Designing a minibinder against L-2-amino-thiazoline-4-carboxylic acid hydrolase

Target hydrolase, from Pseudomonadota: MLPEAGLDELPTWGSRLNVFMAVVTTAAYREMLDRGVRRDYAATLVADVGWKIYAWMLTASALLPRLLTRSPQRRLDWTLKLLMWFPFSAPGPPAYEVRAWSEGEKILTHWTHCPPQAFVRSLVEAGDDRGELEAFYRSWCLYDWAGADLLVGDGRHGHYQRPHTLSRGDAVCDMCWWATSPSRAQANERGTGEAARALPRQ

Starting binder: MTKEELLKKFEEKGVATPEVLFQLEFYDYIQSDEFLEDVIEAFEEVHGTEGLEEAEEQLSVIVDMWRDAMEEYYKDIIEEAS

The two are predicted to dock like this:
């Protein structure tokens, strides 16, 4: 029997928490399939439920930067730095493998190992693929697009791209994050002629 | 909020569609010990019994978070139908 002491280490909790989210999401997805639910509906339901948790986690992570600055760029930068420290630098097993740097206003986080994704992939490889990786992709992997707006806290200035994704079979999740200032966004819109049609802020 | 309270609110708002009624039946599963057992089984399929007792405690906490999230999801459906 392996000792239980390894679960007492505070730094490992970060990646364990995220793996456990994937475990719970996948178990719920599987049960819907066992009840004859179509894969598309099952994946959508678990994604919508899981979003409540993820949105809360990101909002909480962004709270202090939101109180300390109104700059979307600083909010994004500071919140991502906090997240890179915890939970994403938590030691293993399991541990994320990520490289983070900046290129001008863009913040790049390139991930070569994602413990939650690795869990789901291992589960599928141990049995028949019932779409569990696709359900993980459509939930935890896709949350980052909407999540970028949560990190900047104004619903309008968070931007995100990820051309490649580990859960889709790629070798990296090559995330790129950026925020536009209100004046830069307005200048860009004037260059396209659309600044006057911006929706009111809520 | 209990399943019965949720069902009553769905019926009052006129949104008790077959899809929502199925989701309420699934809600009972999510609240049951069977869900936690299925979560633990999925964990065991990949990780075996290494540190299992403590992992079960942690998984139980995450299961409760997921239960709360599902309840919030249903409340949002009711509010959007208003």

All structures here are computer models, and every effect on binding is predicted from them rather than measured.

The first candidate makes E45Q and E54R in the starting binder. E45 forms a salt bridge with the target's R30 and rests against its L123, while E54 has no lasting contact. Is the pair predicted to reduce binding? No, binding holds, and the starting binder remains the parent, the best design so far and the base for each candidate. Q45 hydrogen-bonds to R30, and R54 gains a salt bridge with the target's D8. The charge at 45 may be dispensable, or the changes may offset each other.

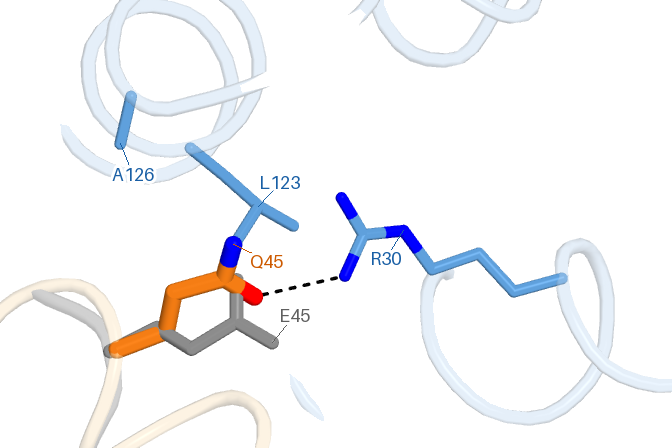
E45Q beside the target's R30, L123 and A126, with the old side chain gray, the new one orange and target residues blue. The close-ups each come from a single predicted structure, whose polar contacts are dashed; the text goes by what most predictions agree on, which may be fewer bonds.

Next come Q23V and W66L. Q23 hydrogen-bonds to the target's Y41, and W66 lies against its V24, A28, V46, V49 and I53. True or false: this candidate would outperform the parent in predicted binding. False, it would underperform. V23 loses its hold on the target, and L66 no longer reaches A28 or V46. The missing hydrogen bond and the thinner hydrophobic packing could both contribute.

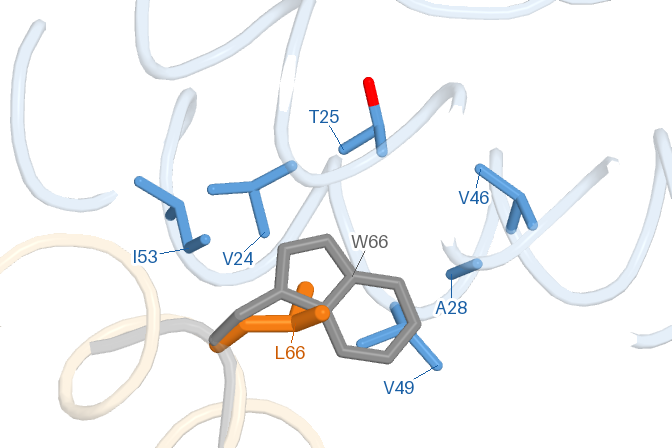
W66L with the target's V24, T25, A28, V46, V49 and I53.

E45F replaces the partner of the target's R30, and V63F replaces a valine that only grazes its V24. Would swapping the parent for this candidate improve predicted binding? No, it is a large setback. The model cannot place the binder with confidence, so there are no reliable contacts to explain the loss or to assign it to either phenylalanine.

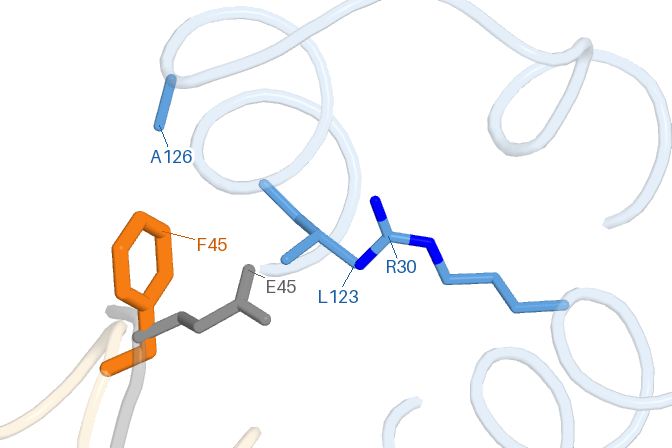
E45F near the target's R30, L123 and A126.

G51D changes a loop glycine with no stable target contact, and A69T an alanine nestled against the target's V49, K52 and I53. Do they reduce predicted binding? Yes, sharply. D51 makes no steady contact and T69 keeps the same neighbors, so the contacts explain little. The loop may need glycine's flexibility, or a branched threonine may fit poorly in the helix at 69.

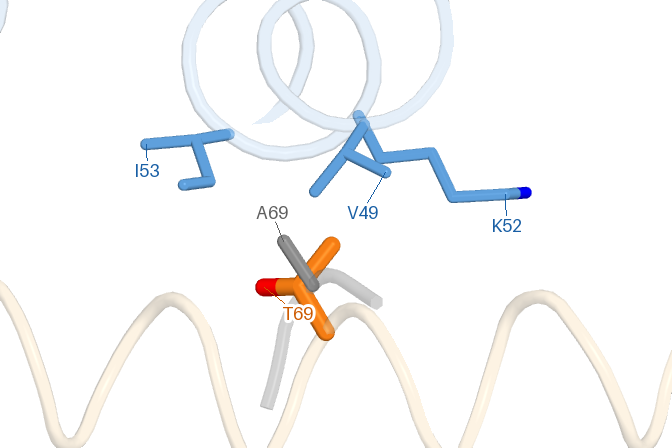
A69T against the target's V49, K52 and I53.

E45K reverses the charge facing the target's R30, while E72N shortens a side chain that leans on its K52. True or false: this candidate is expected to bind better than the parent. False, the two would roughly tie. K45 sits near the like-charged R30 but packs against the target's L123 and A126, and N72 drops out of contact. Neither glutamate appears essential.

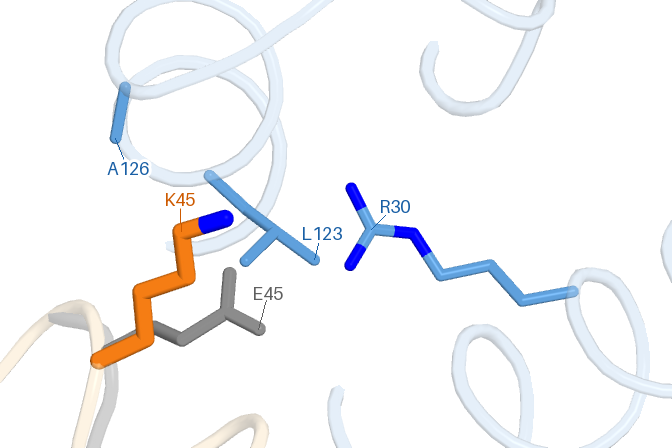
E45K with the target's R30, L123 and A126.

Now take F26T and V39H. F26 covers the target's A28, E31, M32 and L45, and V39 meets its V24 and A27. Would this swap improve the modelled binding? No, it sets it far back. T26 loses M32 and L45, H39 shifts to the target's V23 and A27, and the binder's Q23 loses its hydrogen bond. Putting polar side chains against this largely hydrophobic surface is the likely cost.

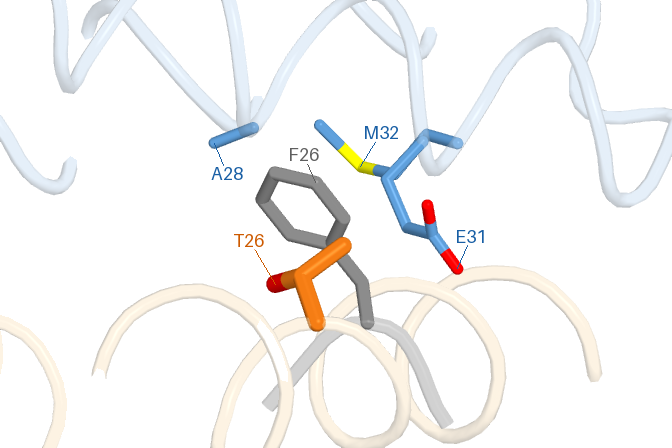
F26T, with the old binder laid onto the new pose, beside the target's A28, E31 and M32.

F43H and Q58L alter residues that both touch the target's F20. Is binding predicted to fall? Yes, it falls. Both replacements still meet F20, and L58 adds the target's W13, so lost contacts are not the explanation. Histidine may simply be a poorer partner for F20 than the more hydrophobic phenylalanine.

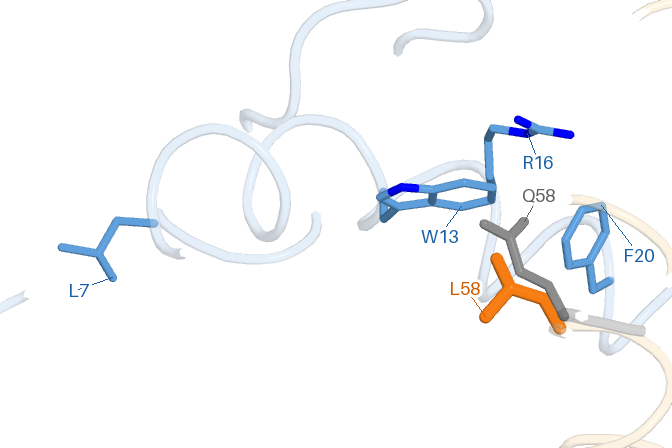
Q58L among the target's L7, W13, R16 and F20.

Consider E34R with W66F. E34 lies near the target's like-charged E31, and W66 occupies the hydrophobic patch around its V24, V49 and I53. True or false: the candidate would beat the parent in computed binding. True, and it becomes the new parent. R34 forms a salt bridge with E31, though it also nears the target's positive R35. F66 gives up the target's V46 and gains its T25. Relief of the repulsion from E31, a better-fitting ring, or both may account for the gain.

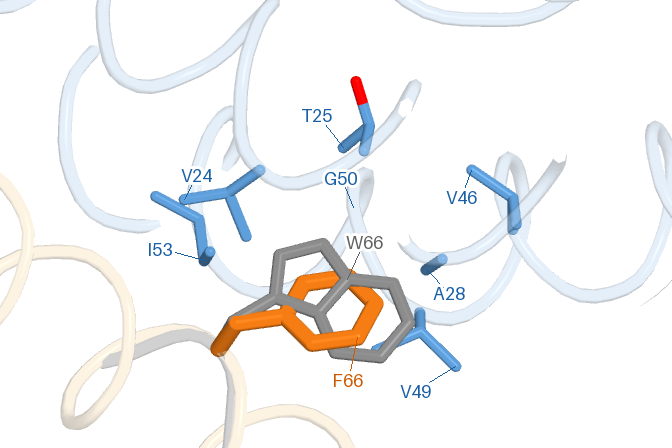
W66F with the target's V24, T25, A28, V46, V49, G50 and I53.

R34L and F66L replace the arginine paired with the target's E31 and the ring spanning its V24, T25, A28, V49 and I53. Would adopting them improve predicted binding? No, it is a setback. L34 makes no lasting contact, and L66 reaches only V24 and V49. Both candidates with leucine at 66 lose ground, suggesting that this site prefers an aromatic ring, although each carries a second mutation.

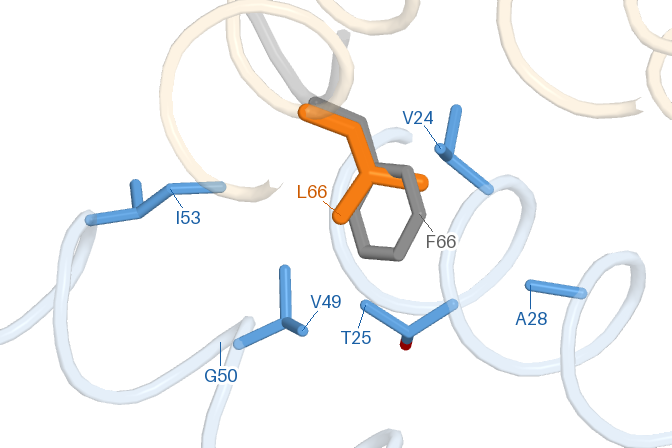
F66L with the target's V24, T25, A28, V49, G50 and I53.

E45D shortens the partner of the target's R30, and I62V trims a residue touching its L17, F20, M21 and V24. Do they weaken the modelled binding? No, it stays about level, and the parent is kept. D45 loses the salt bridge, and V62 lets go of L17. Position 45 again looks tolerant of polar replacements, and 62 seems not to need all of isoleucine's bulk.

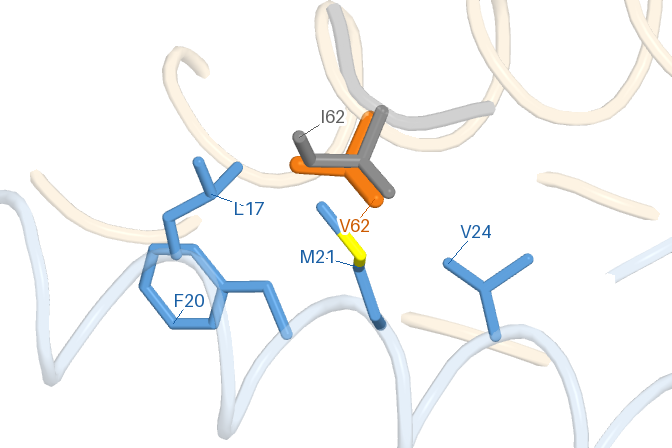
I62V facing the target's L17, F20, M21 and V24.

The next candidate pairs V63F with D76N. V63 brushes the target's V24, and D76 forms a salt bridge with its K52. True or false: it is predicted to outperform the parent. False, it falls far short. F63 packs against V24, but N76 hardly reaches K52, and the binder's F35 and L59 lose contacts with the target's A27 and V23, respectively. Both candidates containing V63F fare very poorly, which points to crowding at 63, though the broken salt bridge may also matter.

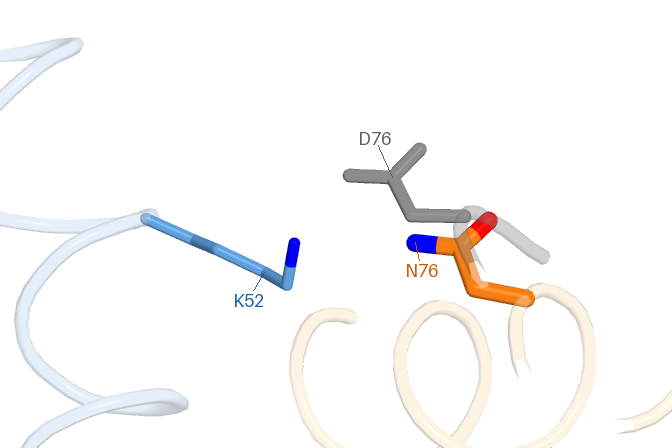
D76N beside the target's K52.

Y29F removes the hydroxyl from a ring resting on the target's E31, and I62A cuts back the side chain facing its L17, F20, M21 and V24. Would this exchange improve predicted binding? Yes, it is an improvement, and both mutations carry forward. F29 adds contact with the target's R35. A62 touches only F20, while the binder's M65 now reaches L17. A small residue at 62 may let the helix settle more comfortably, but the gain could equally come from F29.

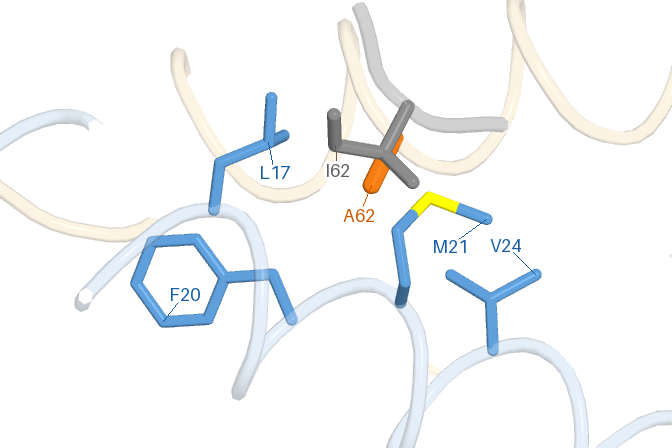
I62A facing the target's L17, F20, M21 and V24.

F26Y adds a hydroxyl to the ring lying on the target's A28, E31 and M32. A42V enlarges a residue that only skims its V23, R30, F119 and L123. Do they reduce predicted binding? No, they increase it, giving a new parent. Y26 hydrogen-bonds to the backbone of A28 and also reaches the target's L45. V42 packs against the target's V23, A27, F119 and L123. The hydroxyl finds a partner without sacrificing the ring, and valine appears to fill a hydrophobic gap, so either could help.

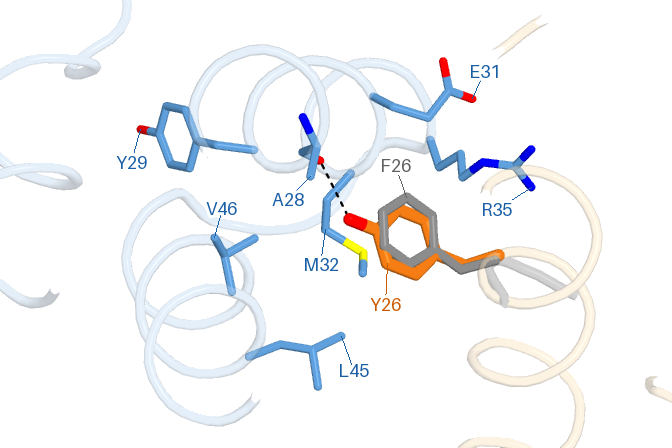
F26Y with the target's A28, Y29, E31, M32, R35, L45 and V46.

Now Q23V is combined with L59Y. Q23 hydrogen-bonds to the target's Y41 and touches its L45, while L59 sits against its F20 and V23. True or false: this candidate would bind better in the model. False, it would bind worse. The binder's new valine scarcely meets Y41, its E19 also loses a hydrogen bond there, and Y59 keeps only F20. Both candidates with Q23V decline, consistent with a useful polar contact at Y41, though tyrosine may also fit poorly at 59.

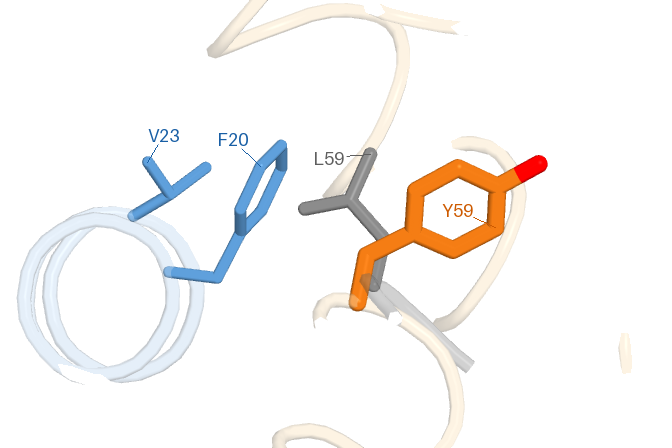
L59Y beside the target's F20 and V23.

F29I replaces the ring lying on the target's E31 and R35, and H47A removes the one touching its F119. Would trading the parent for this candidate improve expected binding? No, it is a step back. I29 keeps the same partners, but A47 loses F119, and the binder's F22 slips off the target's M32 and R35. The binder's F43 picks up F119, apparently without making up for these losses.

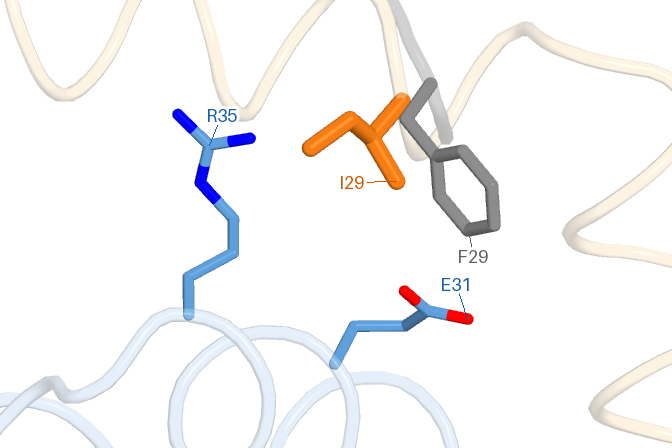
F29I against the target's E31 and R35.

Take F22I with V63I. F22 packs against the target's M32, R35 and V37, while V63 has only a glancing contact with its V24. Is the pair predicted to reduce binding? Yes, it reduces it. I22 has no steady contact, the binder's E19 comes away from the target's Y41, and I63 still only grazes V24. Losing the ring's reach is the likelier cause, although extra bulk at 63 may contribute.

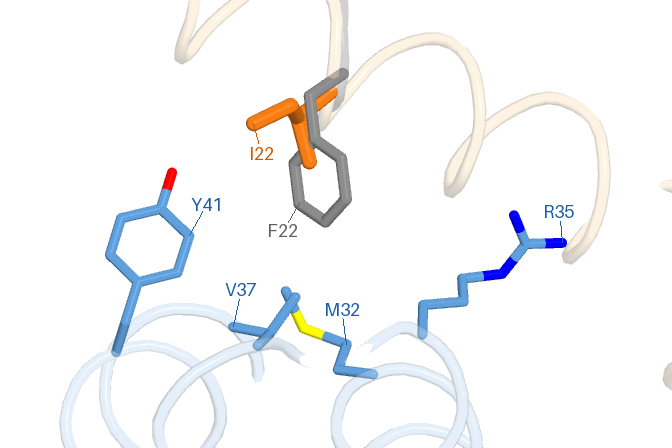
F22I near the target's M32, R35, V37 and Y41.

The best design overall carries F26Y, Y29F, E34R, A42V, I62A and W66F. It has a confidently modelled interface and is predicted to bind far better than the starting binder.

Final binder: MTKEELLKKFEEKGVATPEVLFQLEYYDFIQSDRFLEDVIEVFEEVHGTEGLEEAEEQLSVAVDMFRDAMEEYYKDIIEEAS

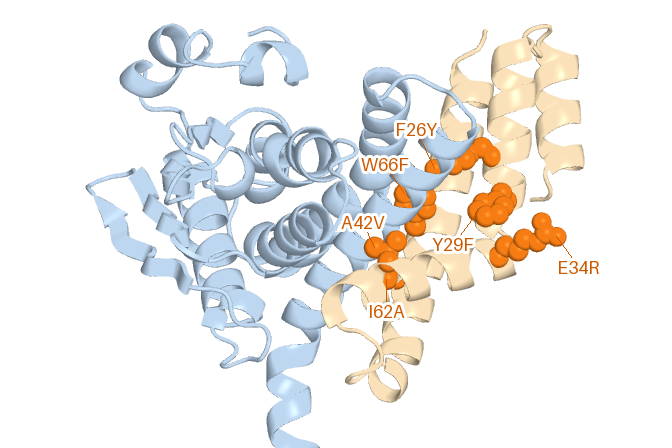
The whole final complex, with the target pale blue, the binder pale orange and side chains that differ from the start as orange spheres.

Because every candidate changes two residues, preferences at single positions are inferences. The predictions favor a binder that lays aromatic rings along the target's helices: F22, Y26 and F29 around the target's E31, M32 and R35, F43 on its F20, and F66 between its V24 and I53. Tyrosine at 26 also supplies a hydrogen bond to the target's backbone. Compact hydrophobic residues suit binder positions 39 and 42, with leucine at 59, alanine at 62 and 69, and nothing larger than valine at 63.

Among polar contacts, the models favor keeping Q23 on the target's Y41, H47 on its F119 and D76 on its K52. Arginine at binder position 34 avoids an acid near the target's E31, although its salt bridge does not persist in the final model. Position 45 accepts polar side chains of either charge or none. The predictions argue against aliphatic replacements for the rings at 22 and 66, threonine at 26, histidine at 39 or 43, phenylalanine at 63, and changing G51 and A69 together to aspartate and threonine.